# Shaping a minibinder against a V4R-domain hydrocarbon binding protein

The target is a hydrocarbon binding protein from Clostridia that contains a V4R domain.

Target sequence: MSNTNSIKLQRNWKNMILISHGFFHCWRQTVEETIGQQEAKKLVQRFWELVGQGTAEAYLKKNRDPDSVEDVVQAFARASEVMGETVRVEKDGEAVLLVHDACPWIDSYRDYGSPGQCQLGCDRWFGAAVEGISPRLRVETTACQAAGDQTCARRFTFIS

Starting minibinder: GRPSFAEIFDALEDALDEMLEEIKGNPDYSELRKFLEEFLEMIEHFKKHPLSSQFGAFLKRFLFFIAFANDDDFDDDFDDDDFDDFFDDFRSLQ

Predicted complex (target, then binder):
């Protein structure tokens, strides 16, 4: 493969990520202007639930181990990295932490004048994804940049 | 100001055209080329109808395309039926 082709394709992919944020926020703002903020928030939450459900379906179509909390969280970390997020996976006993050190969603929410709303969608995404993967899997948000923390962090556990 | 829907759609069309040019004539990317071309056609519909009931489905598919199209771990069951169903839904929106 030509090195030039790979570099241009990667740059265009990063541009596609930014464009997807523009689509989402332009849609969100237009819906807010049309049906009001409260109904728009319900649609935004439902949208992220559907994305989370689709993530769970994609995970399960691969020959994965949904009984391994680490396997699930590593898959989330890879999906996050592809979407331009800077993440770390850390063990905490039997729990696994997914830590976002940088997330373009917090930046785009601020740029489009709705700081603080990203947590509503993000929490619905993670909740729907873990529910779709395993009834024994739990997720808890332990830090949120939109709430003033330095990172976003989620703690994943398996109930017996 | 914030960009309009038209400005965002124009930026997307430019990015897709650049990707199509980069993979031009490469048979290893024939399925990606077909998808990008169909995606451009869909964009013309949404430039006129950004609040259609199917826009959320489009945005979900767009996010998944970005996340999984270049990932070797992604299920190669991403098939034309899912994409074709999405386009058929556009026809029924109006």
């Amino acid at each position: 493969m030509s090195n030039t082709n790979s570099i241009k394709l990667q740059r265009n992919w990063k541009n596609m990520i930014l464009i997807s944020h523009g689509f989402f926020h332009c849609w969100r703002q237009t819906v807010e202007e049309t049906i009001g903020q409260q109904e728009a928030k319900k649609l935004v939450q439902r949208f992220w639930e559907l994305v989370g459900q689709g993530t769970a379906e994609a995970y399960l179509k691969k020959n994965r181990d949904p009984d391994s909390v680490e396997d699930v969280v590593q898959a989330f970390a890879r999906a996050s990295e592809v979407m331009g997020e800077t993440v770390r996976v850390e063990k905490d006993g039997e729990a696994v932490l997914l830590v976002h050190d940088a997330c373009p969603w917090i930046d785009s929410y601020r740029d489009y004048g709705s700081p603080g709303q990203c947590q509503l969608g993000c929490d619905r995404w993670f909740g729907a994804a873990v529910e779709g993967i395993s009834p024994r899997l739990r997720v808890e948000t332990t830090a949120c940049q939109a709430a003033g923390d330095q990172t976003c962090a989620r703690r994943f556990t398996f109930i017996s | 100001g914030r960009p309009s829907f038209a400005e965002i759609f124009d930026a997307l069309e430019d990015a897709l055209d650049e990707m199509l040019e980069e993979i031009k004539g490469n048979p290893d990317y024939s399925e990606l080329r077909k998808f990008l071309e169909e995606f451009l056609e869909m964009i013309e519909h949404f430039k006129k109808h950004p609040l259609s009931s199917q826009f959320g489905a489009f945005l979900k598919r767009f996010l998944f395309f970005i996340a999984f199209a270049n990932d070797d771990d992604f299920d190669d069951d991403f098939d034309d039926d899912d994409f074709d169903d999405f386009f058929d839904d556009f026809r029924s929106l109006q």

All structures and binding outcomes here come from computer predictions, not from measurements.

## The N-terminal loop and helix 3

The first step makes two swaps in the starting binder, our initial reference: R2Y and A67Y. Arg2, in a loop, grazes the target's Gln29, while Ala67, in helix 3, rests on the target's Met83. The modelled interaction is essentially unchanged, so the reference stays. Tyr2 reaches target residues Asp111 to Gly113 and Tyr67 adds Ala79, but binder Lys60 loses Val51. New contacts need not bring a net gain.

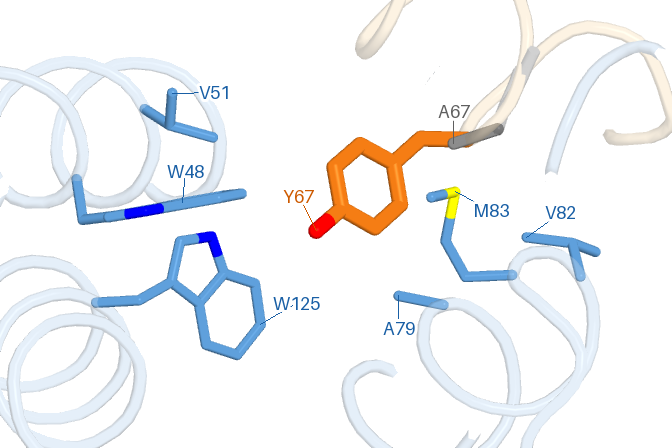
A67Y near target Ala79 and Met83, with the old side chain gray, the new one orange and target residues blue. The close-ups each come from a single predicted structure, whose polar contacts are dashed; the text follows the consensus of the predictions, so the two can differ.

Next, R2P replaces the same arginine, and F64N removes a helix 3 ring lying against target Val51, Gly54 and Thr55. The pair is predicted to destabilize the complex and is dropped. No reliable binding arrangement emerges, so neither swap can be singled out.

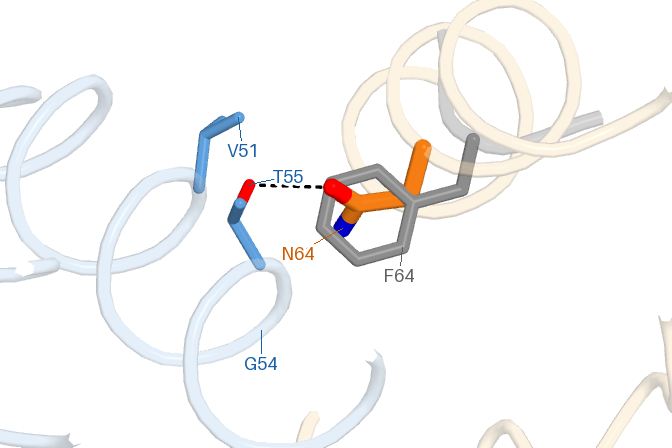
F64N beside target Val51, Gly54 and Thr55.

L63F enlarges a helix 3 leucine that contacts target Phe47 and Trp48, and F74T alters a loop residue that only brushes Ala58 and Lys62. This step is computed to be unfavorable, and the reference stands. The binder's placement becomes uncertain, perhaps because a rigid ring fits poorly in the leucine's space.

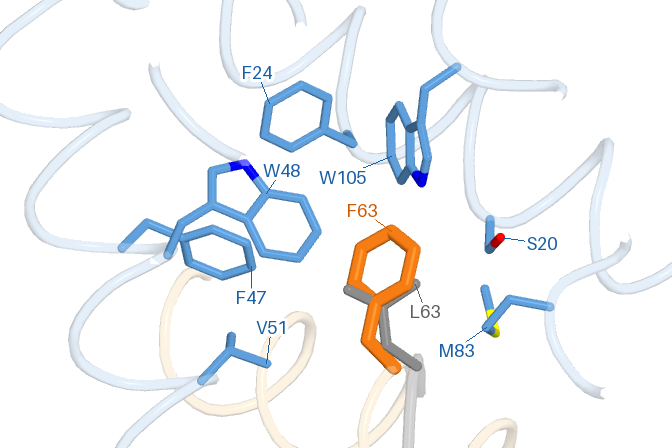
L63F among target Phe24, Phe47, Trp48 and Val51.

## Helix 1 and the target's N-terminal helices

E22L replaces a helix 1 glutamate that touches target Lys8 and hydrogen-bonds to Asn12 and the Leu9 backbone. With it comes D72N, at a loop position barely reaching target Lys62. The modelled interaction gets much stronger, and this design becomes the reference. Leu22 lies against Lys8 and Leu9, Asn72 has no lasting contact, and binder Ala15 gains Met16 and a backbone hydrogen bond to Asn12. Nonpolar packing may suit this patch better than a carboxylate, although removing two negative charges could also matter.

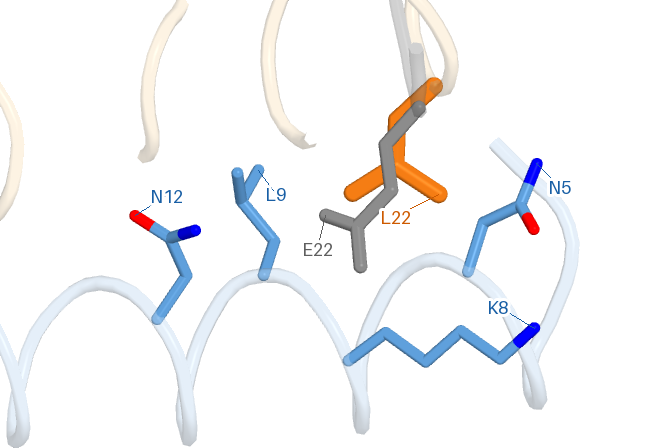
E22L beside target Asn5, Lys8, Leu9 and Asn12.

## The surface around the target's Phe23 and Phe47

F9K and F62H change two binder rings that meet target Phe23, one from helix 1 and one from helix 3. Phe62 also covers Met16, Ile19 and Ser20. Together the swaps are predicted to destabilize the complex severely, and both are discarded. Neither new residue holds a contact, and the binder shifts. Burying charged or polar groups on this oily surface is probably costly.

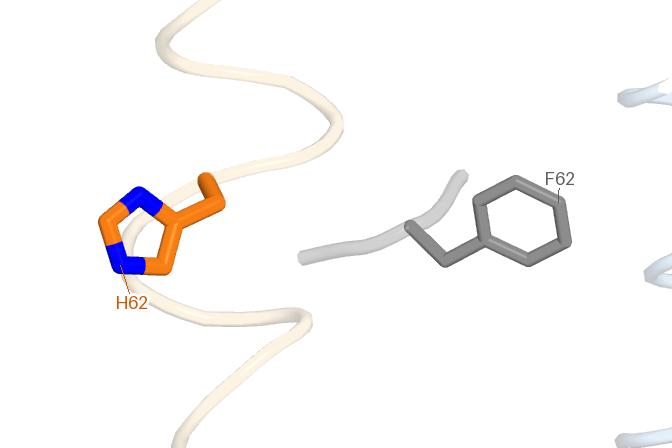
F62H, with the old binder laid onto the new pose and no target residue near enough to draw.

L63V shortens the leucine facing target Phe47 and Trp48, while D71F replaces a helix 3 aspartate that forms salt bridges with target Lys62 and Arg78. The result is computed to be highly unfavorable and is set aside. There is no trustworthy pose to inspect, but valine has less reach and phenylalanine cannot pair charges.

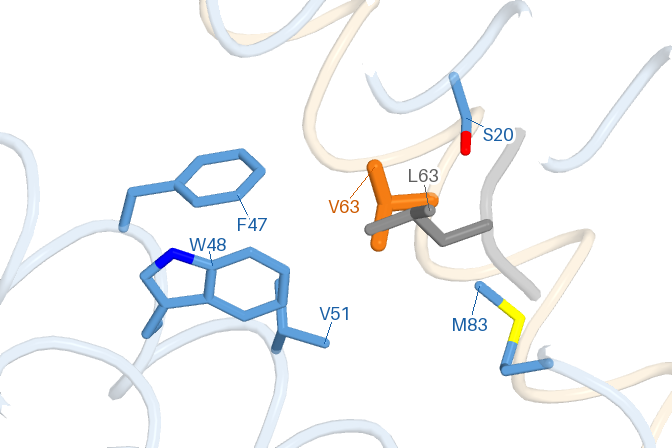
L63V near target Phe47, Trp48 and Val51.

F62Q and L63W change neighbors that span the target from Met16 and Phe23 to Phe47 and Trp48. The modelled interaction gets much weaker, and the reference holds. Again the binder finds no convincing placement. A polar amide beside a bulky indole plausibly spoils a close nonpolar fit.

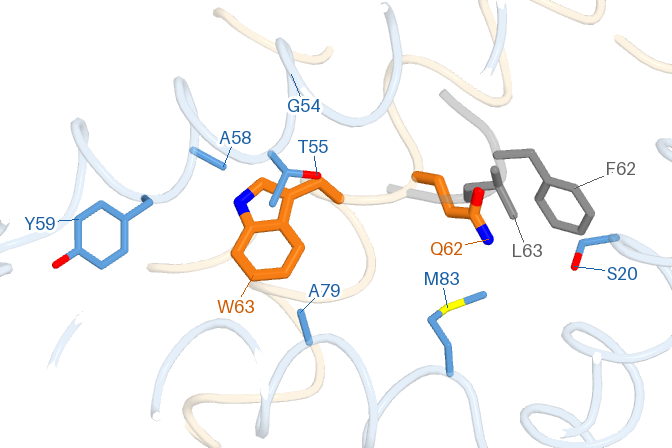
L63W and F62Q laid onto the earlier design's pose, near target Ser20, Thr55 and Met83.

## Along helices 1 and 3

The next step pairs P3L, at a loop proline touching target Tyr112, with M19T, at a helix 1 methionine lying on Asn12 and Met16. It is computed to be unfavorable and is not kept. Leu3 only skims Cys26 and Tyr112. Thr19 touches Leu9 and hydrogen-bonds to Asn12 but leaves Met16, so the new bond may not repay the lost packing.

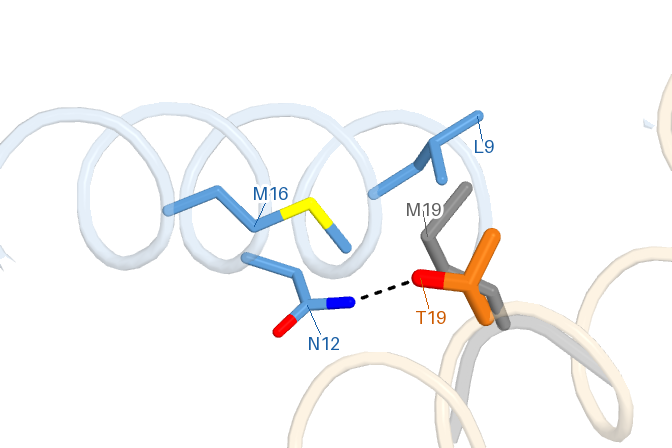
M19T beside target Leu9, Asn12 and Met16.

G56P and F68H both fall in helix 3, where Gly56 hardly reaches target Phe47 and Phe68 has no persistent partner. These swaps are predicted to stabilize the complex and enter the reference. Pro56 meets target Trp27, His68 makes no steady contact, and binder Ile23 and Tyr29 pick up Leu9. Proline is tolerated near the start of a helix, where it may stiffen the backbone while offering a small nonpolar face to the tryptophan.

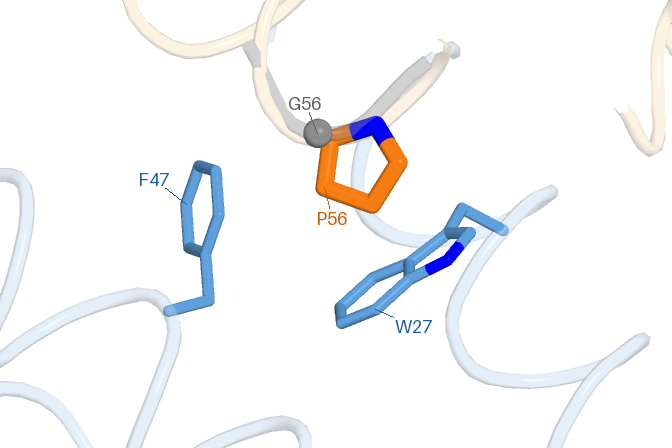
G56P beside target Trp27 and Phe47.

R2P returns, with Arg2 now touching target Gln29 and Tyr112. Its partner is F62L, at the ring covering Met16, Ile19, Ser20 and Phe23. The modelled interaction holds about level, and the reference is retained. Pro2 keeps Tyr112, and Leu62 keeps Ser20 and Phe23. Set beside the histidine and glutamine variants, this suggests that position 62 needs hydrophobicity more than aromaticity.

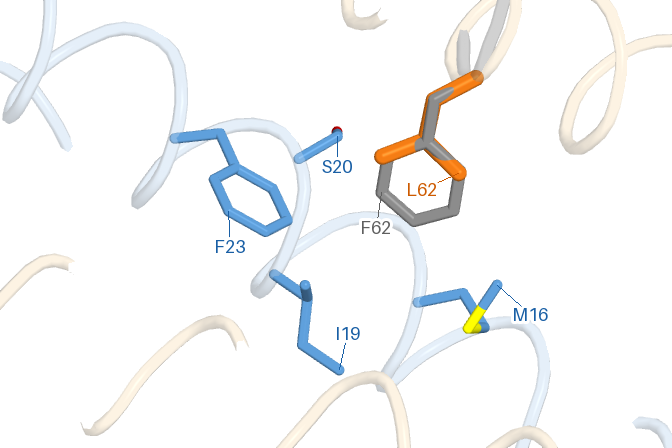
F62L facing target Met16, Ile19, Ser20 and Phe23.

A11V enlarges a helix 1 alanine resting on target Ile19, and K60T shortens a helix 3 lysine lying across Leu50 and Val51. The modelled interaction gets weaker, so both are dropped. Val11 still meets Ile19, but Thr60 reaches only Val51. Lost reach may contribute, as may beta branching, which helices tend to dislike.

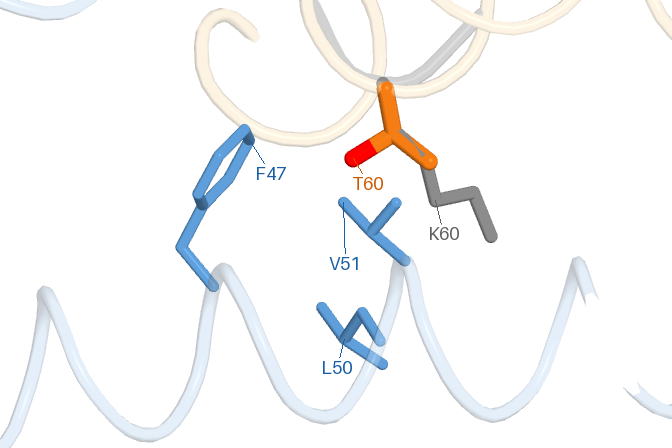
K60T near target Phe47, Leu50 and Val51.

A11I revisits the alanine on target Ile19, alongside F64H at the ring over Val51, Gly54 and Thr55. This combination is predicted to destabilize the complex and is rejected. The binder moves, Ile11 loses hold of Ile19, and His64 merely grazes Ala58. A branched side chain might dislodge helix 1, though the two effects cannot be separated.

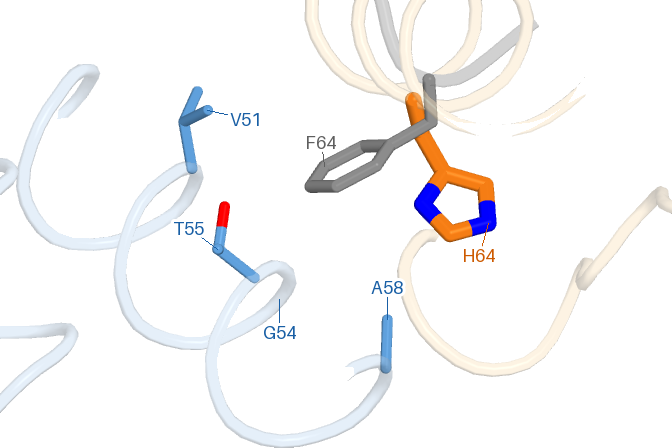
F64H near target Val51, Gly54, Thr55 and Ala58.

F64D puts a charge in place of that same ring. N70Q lengthens a helix 3 asparagine that touches target Trp13 and Val82 and hydrogen-bonds to the latter's backbone. The step is computed to be roughly neutral, leaving the reference in place. Gln70 keeps the packing without the bond, and Asp64 has no steady partner. Phe64 therefore seems dispensable in this reference.

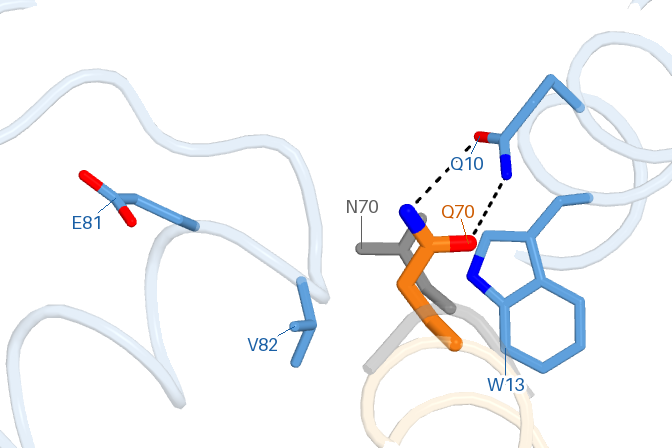
N70Q beside target Trp13 and Val82.

A11R changes the alanine on target Ile19, and P56V changes the proline on Trp27. The pair is predicted to destabilize the complex greatly and is abandoned. Both contacts survive and Val56 adds Phe47, yet binder Phe5 loses Trp27 and Phe62 loses Ile19. The contacts hardly explain so large an effect; a charge beside nonpolar Ile19 or the loss of proline's rigidity might.

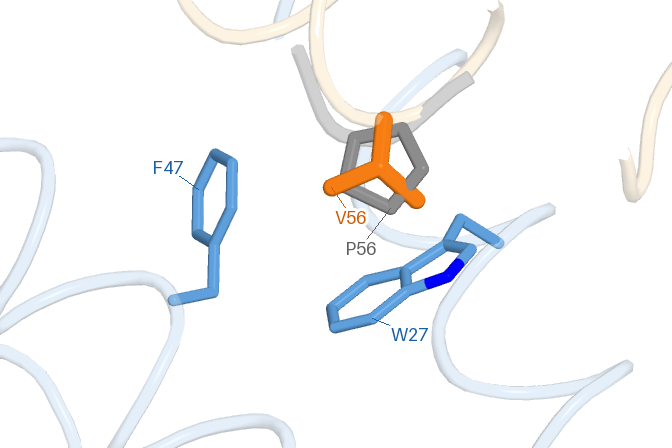
P56V beside target Trp27 and Phe47.

## The hydrophobic center

F9I replaces the helix 1 ring on target Phe23. I66L reshapes a helix 3 residue that nestles among Trp13, Met16, Ile17 and Met83 and makes a backbone hydrogen bond to Trp13. The modelled interaction gets stronger, giving a new reference. Both positions keep their partners, while contacts elsewhere are both gained and lost. The cause is unclear, though leucine's preference for helices or a subtly closer fit could contribute.

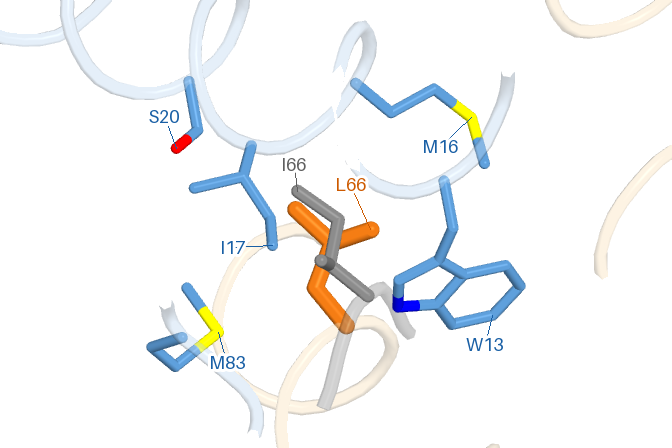
I66L among target Trp13, Met16, Ile17 and Met83.

I8L alters a helix 1 residue on target Gly22 and Phe23, and F64N returns, with Phe64 now against Gly54 and Ala58. This step is computed to be favorable, and both swaps are carried forward. Leu8 extends to Ile19, Asn64 hydrogen-bonds to the Val51 backbone, and binder Leu63 gains Val51. Either swap may help. F64N earlier belonged to an unfavorable pair, so its effect may depend on the surrounding sequence.

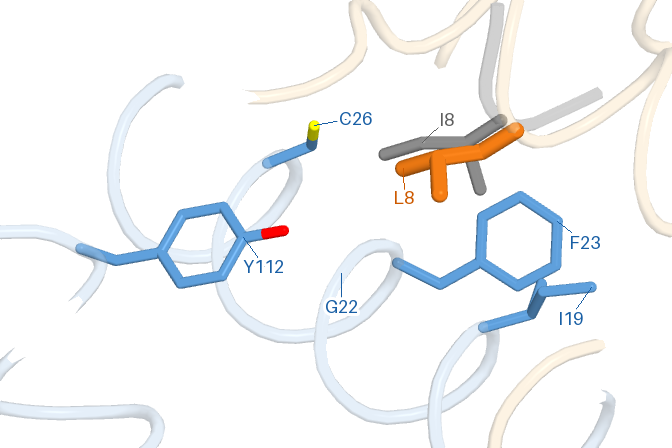
I8L beside target Ile19, Gly22 and Phe23.

## The binder's C-terminal region

N72F changes a loop residue now touching target Lys62, and D79E changes one without a regular partner. The modelled interaction scarcely moves, so neither is adopted. Phe72 contacts Trp13 instead, and Glu79 remains unengaged. This acidic loop probably contributes little at these positions.

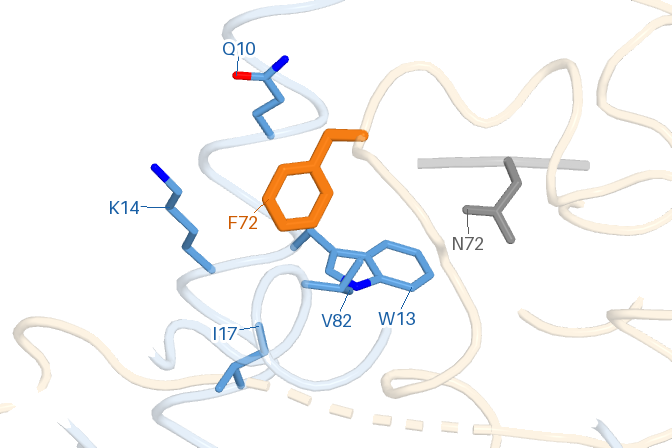
N72F near target Trp13 and Val82, with the old binder laid onto the new pose.

A11L enlarges the alanine on target Ile19, while L93S removes a helix 4 leucine touching Ile35. The pair is predicted to leave stability about the same, and the reference is kept. Leu11 stays on Ile19, and Ser93 only brushes Thr34. Position 11 evidently has room for leucine, so size alone is unlikely to explain the earlier results there.

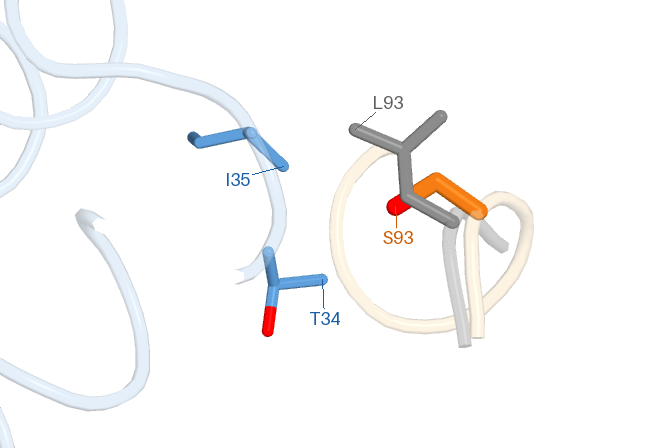
L93S near target Thr34 and Ile35.

## What the target asks of a binder

The best design carries I8L, F9I, E22L, G56P, F64N, I66L, F68H and D72N. Its modelled interaction is much stronger than the starting binder's, and its interface is confidently predicted.

Final minibinder: GRPSFAELIDALEDALDEMLELIKGNPDYSELRKFLEEFLEMIEHFKKHPLSSQFPAFLKRFLNFLAHANDNDFDDDFDDDDFDDFFDDFRSLQ

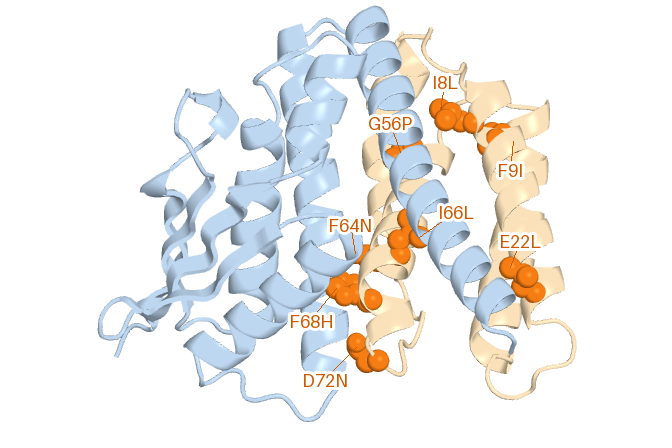
The final complex, with the target pale blue, the binder pale orange and side chains that differ from the start as orange spheres.

The predictions favor a broad hydrophobic face built from helices 1 and 3. Binder Phe5, Leu8, Ile9, Leu12, Phe55, Phe58, Leu59 and Phe62 surround the target's Phe23. Leu63 fits against Phe47 and Trp48, Pro56 against Trp27, and Leu66 among Trp13, Met16, Ile17 and Met83. Met19 and Leu22 extend the nonpolar surface to the target's Leu9.

Polar groups suit the rim, where binder Asn64 bonds to the Val51 backbone, His68 to Thr55, and Asp71 pairs with Arg78. A long side chain at position 60 spans the target's Leu50 and Val51.

The predictions weigh against polar or charged residues at binder positions 9 and 62, resizing Leu63, shortening Met19 or Lys60, and placing beta-branched or charged residues at position 11. Because every swap was tested with a partner, these preferences remain inferences.